The target is a thioredoxin-like protein from Pleosporomycetidae.

Target sequence: MPTEISSTLHFRTLLNAHTYLIADFYATWCPPCKTIAPVYNQLSTAHSVPGKFVFVKVNVDEQPEIAGMYGVSAMPTFILFNDGKVSGNVRGADVRGLKGIVEGATVEVKKAVLVEQQKKAEESVGEKKQEGEEKTVSGSYGMTGGNNWKMSLH

Starting minibinder: DDDDDDDDYGDNETRRRRLYREYQDLQRELRMVERTIERQLRQLRRVLASGTTTTTGRRRRRRYQRRIRILLRWRQQVQRELREIEREIERLLR

All structures and binding changes here are computer predictions, not laboratory measurements.

## Step 1

In the starting binder, the first parent sequence, R67 and L71 lie against target W29, E81 forms a salt bridge with target R91, and L26 grazes that arginine. What does L26->K/R67->K/L71->M/E81->D do?

It is predicted to weaken binding greatly and is dropped. The variant cannot be placed reliably on the target. Three edits are conservative, so exact shape and reach may matter, though the lysine at 26 could also repel target R91.

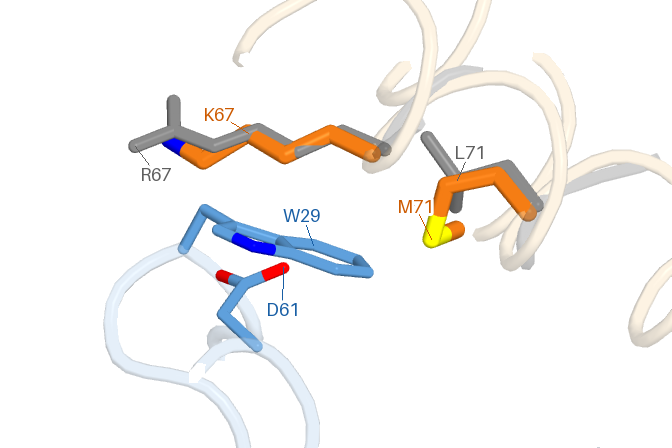
R67->K/L71->M near target W29 and D61, with old side chains gray, new ones orange and target residues blue. The close-ups each come from a single predicted structure, whose polar contacts are dashed; the text follows the consensus of the predictions, so the two can differ.

## Step 2

Binder I70 touches target W29, E81 pairs with target R91, and Q27 has no lasting contact. How does Q27->K/I70->F/E81->L compare?

It ranks higher and becomes the parent sequence. F70 lies along the target loop V72, S73, A74 and M75, while L81 only brushes target R91. Elsewhere, binder T36 meets target W29, R63 forms a salt bridge with target E62, and Q77 hydrogen-bonds to target R91. The broad aromatic ring plausibly helps by covering the loop, but its effect is not isolated.

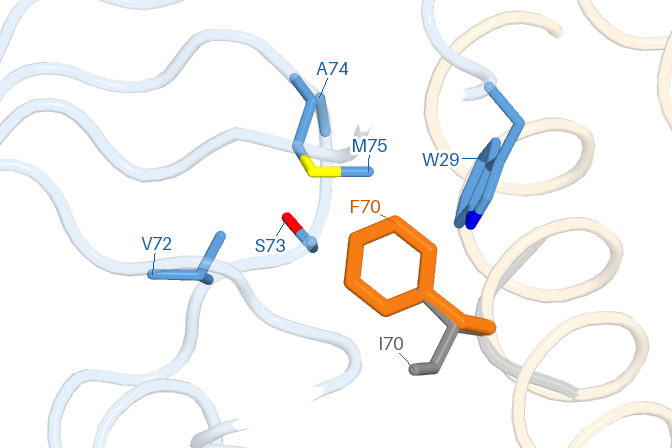
I70->F with target W29 and V72 through M75.

## Step 3

What follows from R67->M/L71->I, given that both old residues rest against target W29 and R67 also pairs with target D61?

Predicted binding is much weaker, so the parent sequence stays. The binder sits differently, with M67 against target W149 and I71 lacking a stable partner. Losing the positive charge, or branching the side chain closer to the helix backbone, may undermine the original fit.

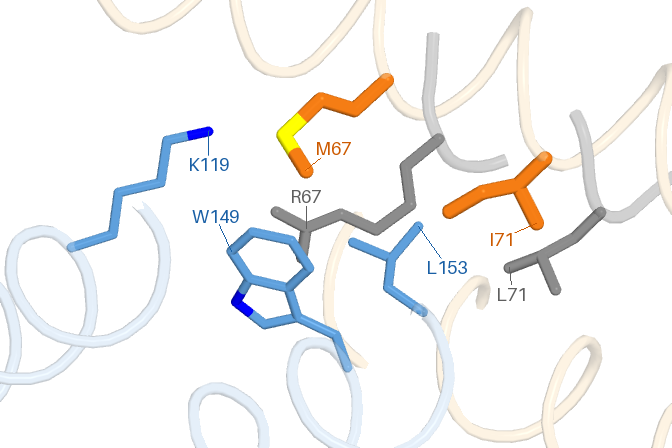
R67->M/L71->I with target K119, W149 and L153.

## Step 4

Binder E29 and R63 form salt bridges with target R91 and E62, respectively. How do aromatic rings fare there, in E29->W/R63->Y?

The variant ranks far lower and is set aside. No dependable arrangement of the complex emerges. Two charge pairs are removed and bulk is added together, and either change could be responsible.

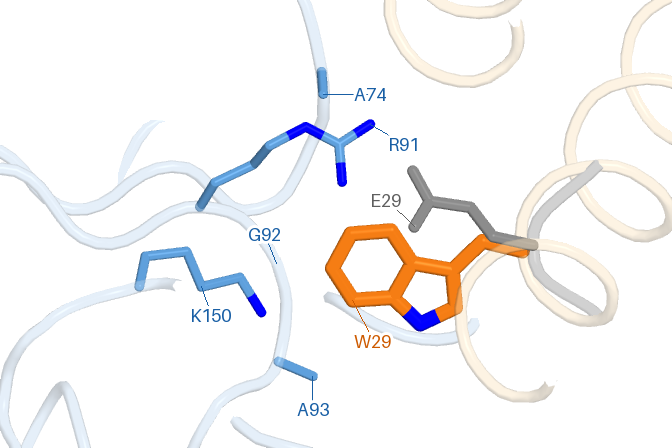
Binder E29->W with target A74, R91, G92, A93 and K150.

## Step 5

E22->L/R67->H/E84->L replaces two glutamates without regular target contacts, plus the arginine that meets target W29 and D61. What is the effect?

This design is predicted to bind far more weakly, with no trustworthy placement, and is not kept. Position 67 is the likeliest cause: histidine is shorter than arginine and mostly uncharged, making it a poorer partner for aspartate.

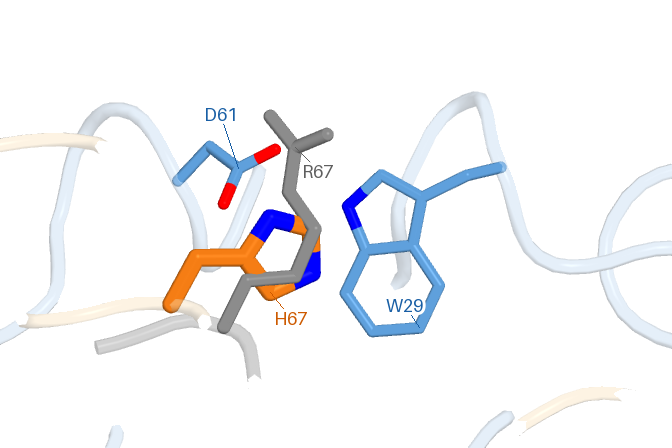
R67->H beside target W29 and D61.

## Step 6

Binder E29 pairs with target R91, Q40 skims target W29, and R67 engages target W29 and D61. Where does E29->M/Q40->E/R67->T rank?

Far lower, leaving the parent sequence unchanged. Its contacts are too uncertain to read, but neither methionine nor threonine can form a salt bridge, so each binder helix probably loses an anchor.

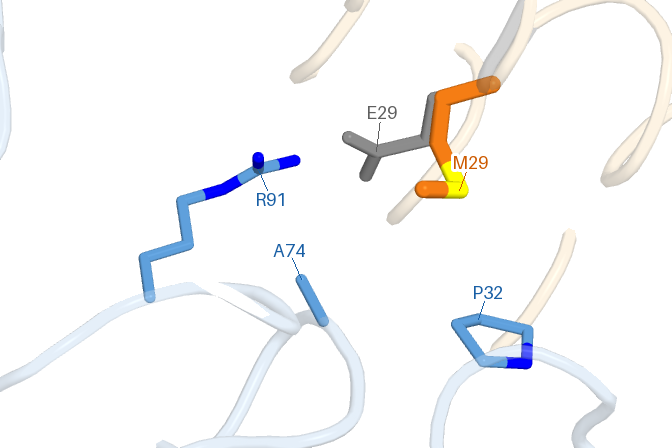
Binder E29->M with target P32, A74 and R91.

## Step 7

Consider E22->P/E29->Q/L71->F/R80->Q. Of these residues, only E29, at target R91, and L71, at target W29, make consistent contacts. What happens?

The result is greatly inferior by the score and is discarded, its binding geometry unresolved. Glutamine keeps glutamate's size without its charge, phenylalanine may crowd the target tryptophan, and proline may distort the first helix. These explanations cannot be separated.

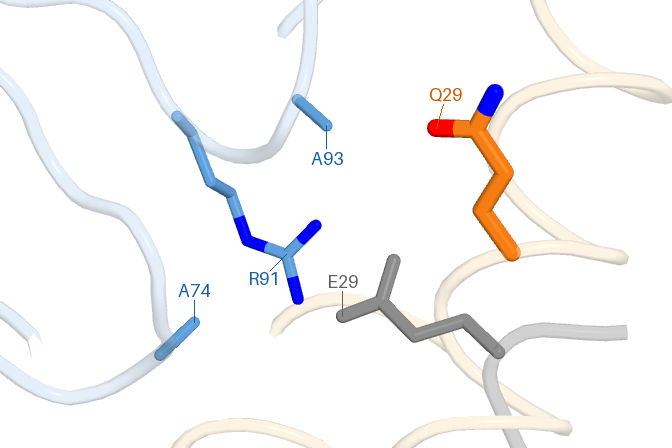
Binder E29->Q with target A74, R91 and A93.

## Step 8

Binder R67 contacts target W29 and D61, L81 lightly touches target R91, and E22 and E84 have no fixed target partners. What does E22->L/R67->E/L81->I/E84->Q bring?

Much weaker predicted binding, and the edits are dropped. There is no reliable structure to inspect, but reversing the charge at 67 would put a carboxylate near target D61, likely turning attraction into repulsion.

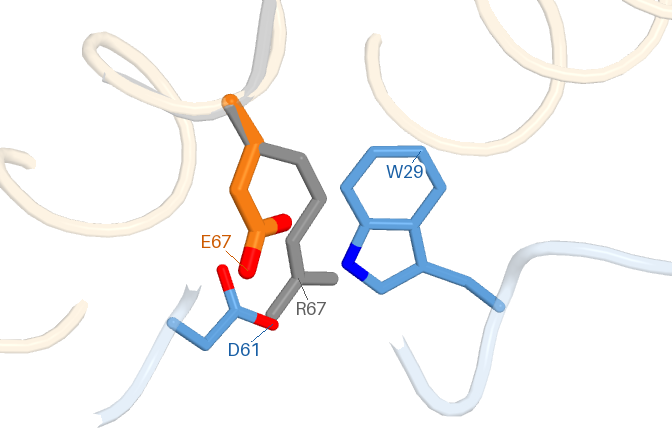
R67->E beside target W29 and D61.

## Step 9

How does R63->L/E86->K fare, when R63 forms a salt bridge with target E62 and E86 makes no sustained contact?

It is predicted to strengthen binding and becomes the parent sequence. L63 settles against target D61, binder R67 gains close contact with the same residue, and binder R66 hydrogen-bonds to its backbone. A snugger fit around this target loop may outweigh the lost salt bridge, although K86 could contribute indirectly. The bridge appears dispensable, which points suspicion in step 4 toward binder E29.

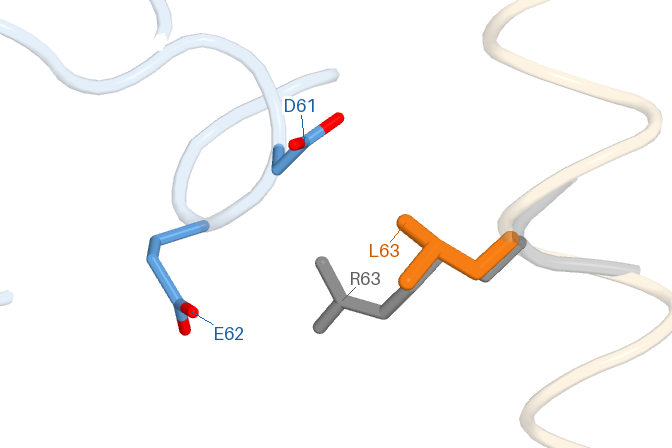
R63->L with target D61 and E62.

## Step 10

Binder F70 covers target V72 through M75, W74 touches target A74 and M75, L71 meets target W29, and E29 pairs with target R91. What comes of E29->K/F70->T/L71->A/W74->R?

It ranks far below the parent sequence, which stays, and no credible complex is predicted. The edits strip away much of the binder's nonpolar contact surface and bring a positive charge toward target R91; both probably hurt.

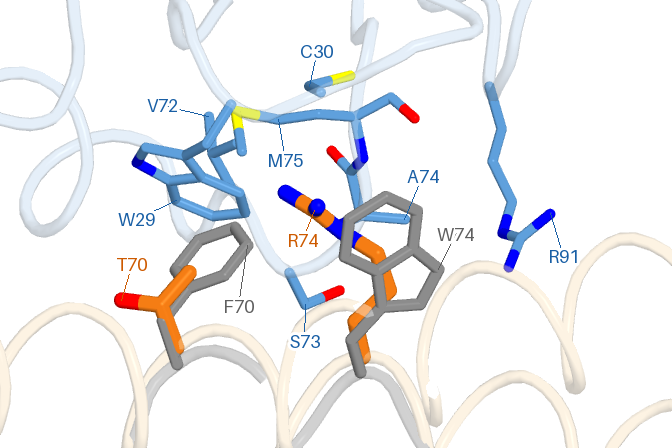
F70->T/W74->R with target W29, C30, V72 through M75 and R91.

## Step 11

Binder R66 hydrogen-bonds to the backbone of target D61 and leans on target P64, while F70 spans target V72 through M75. How does R66->E/F70->M compare?

It is predicted to bind more weakly and is not retained. E66 has no lasting contact, and binder R67 loses its close packing with target D61. M70 touches target W29, V60 and M75 but leaves the rest of the loop. Glutamate cannot donate arginine's hydrogen bond, and methionine lacks a flat ring, so either may explain the decline.

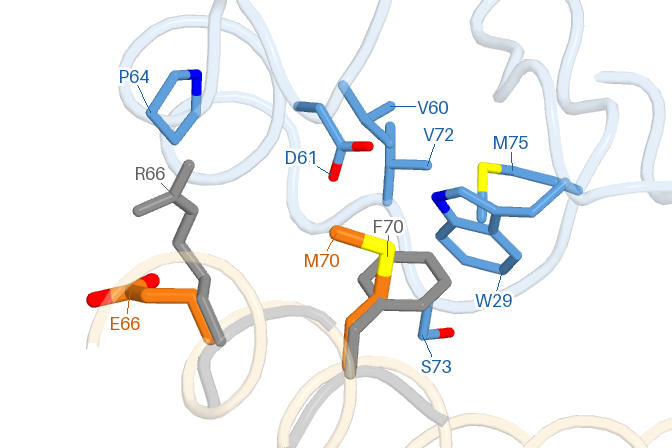
R66->E/F70->M with target W29, V60, D61, P64, V72, S73 and M75.

## Step 12

In D4->E/G10->L/Y23->K/Q40->F, the first three positions have no consistent target contact, and Q40 just reaches target W29. What is the outcome?

The variant is superior by the score, and all four edits enter the parent sequence. F40 now rests against target W29. An aromatic ring suits tryptophan's broad nonpolar surface, making this the likeliest source of the gain, though the other edits may influence the binder's fold.

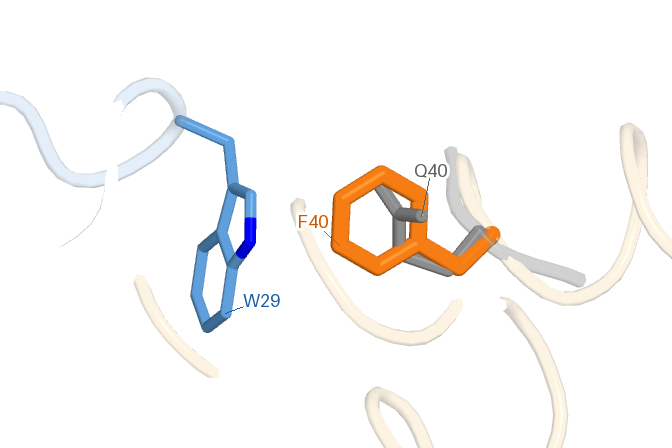
Q40->F beside target W29.

## Step 13

Binder T36 touches target W29, whereas T56 and Q65 lack regular target partners. Does T36->I/T56->R/Q65->R change the ranking?

Predicted binding is about the same, so the parent sequence stands. I36 still contacts target W29. Both threonine and isoleucine branch near the backbone, and that shared shape may be enough here.

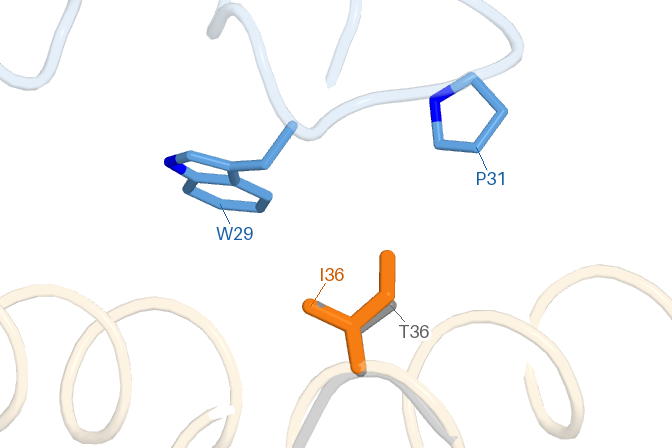
T36->I with target W29 and P31.

## Step 14

What does Y64->L/V78->T do, given that binder V78 grazes target R91 and binder Y64 has no persistent contact?

The ranking is essentially unchanged, and neither edit is kept. The hydroxyl of T78 hydrogen-bonds to target R91, while binder R67 loses packing against target D61. These changes may cancel, or the new bond may merely replace one to water.

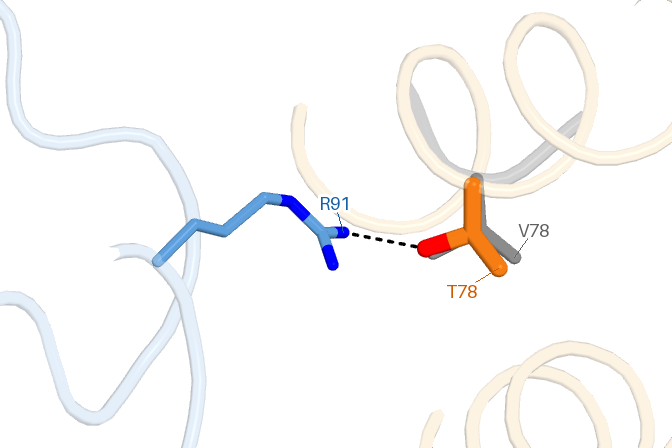
V78->T beside target R91.

## Step 15

Binder L71 lies against target W29, L81 now lies against target R91, and R80 has no stable target partner. How does L71->F/R80->Q/L81->E fare?

It is predicted to weaken binding sharply, gives no dependable placement, and is dropped. Glutamate at 81 paired with target R91 in the starting design, so it seems insufficient to explain so large a loss. The other two edits also appeared in step 7, and crowding of target W29 by F71 is a plausible, unproven cause.

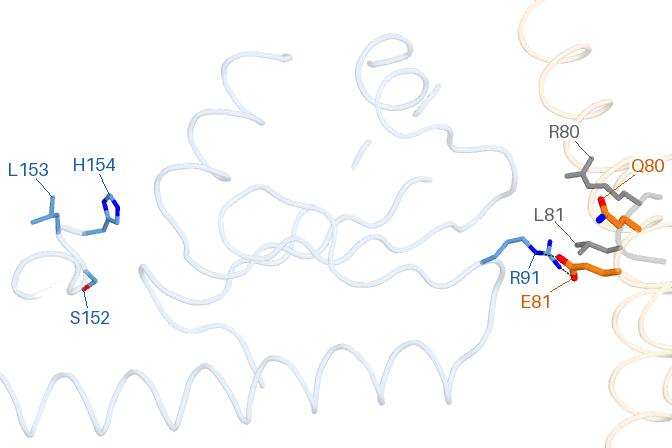
R80->Q/L81->E with target R91, S152, L153 and H154.

## Step 16

Neither binder R35 nor T56 touches the target consistently. What results from R35->A/T56->R?

The variant ranks about level with the parent sequence, which is retained. The new residues make no lasting contacts either, and the net charge is preserved, so the interface probably feels little difference.

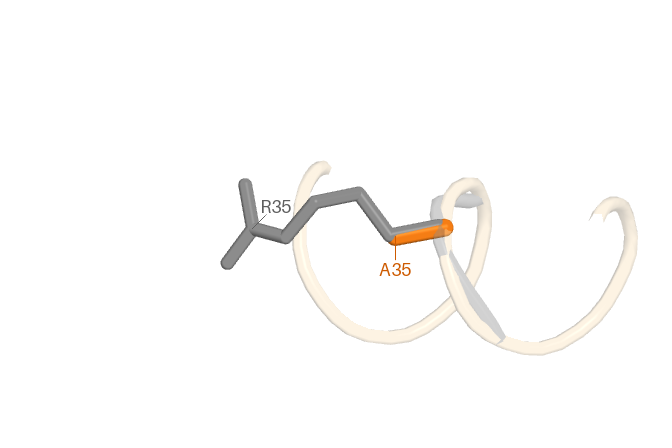
R35->A, with no target residue close enough to draw.

## What the predictions favor

The best design carries the edits of steps 2, 9 and 12. It ranks far higher than the start, and its interface is predicted with confidence.

Final sequence: DDDEDDDDYLDNETRRRRLYREKQDLKRELRMVERTIERFLRQLRRVLASGTTTTTGRRRRRLYQRRIRFLLRWRQQVQRLLREIKREIERLLR

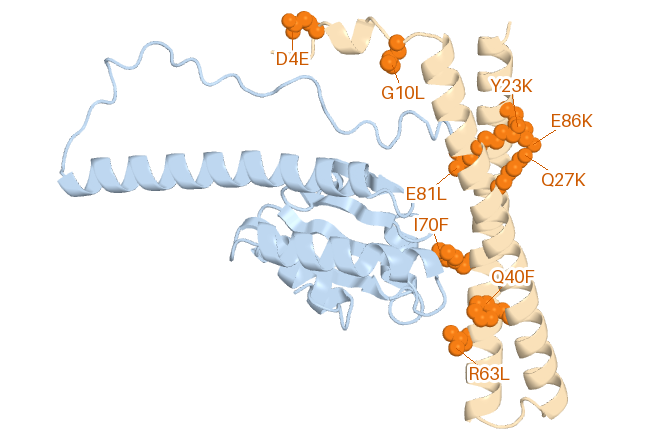
The final complex, with the target pale blue, the binder pale orange and side chains that differ from the start as orange spheres.

The predictions favor nonpolar cover over two target loops. Binder T36, F40, R67 and L71 surround target W29, with isoleucine also tolerated at 36, and binder M32 meets nearby target P31 and P32. The binder's aromatic F70 and W74 cover target V72 through M75.

Polar anchors flank this patch. Near target D61, the favored binder has arginines at 66 and 67 and leucine at 63. At target R91, it has glutamate at 29 for a salt bridge, glutamine at 77 for hydrogen bonding, and leucine at 81 for packing.

The predictions argue against replacing binder E29, R67 or L71, even conservatively: every variant doing so ranks far lower, although none changes one of them alone. They also disfavor designs that give up the rings at 70 and 74 or put acidic residues near target D61. An added hydrogen bond or restored charge is no guarantee of stronger predicted binding.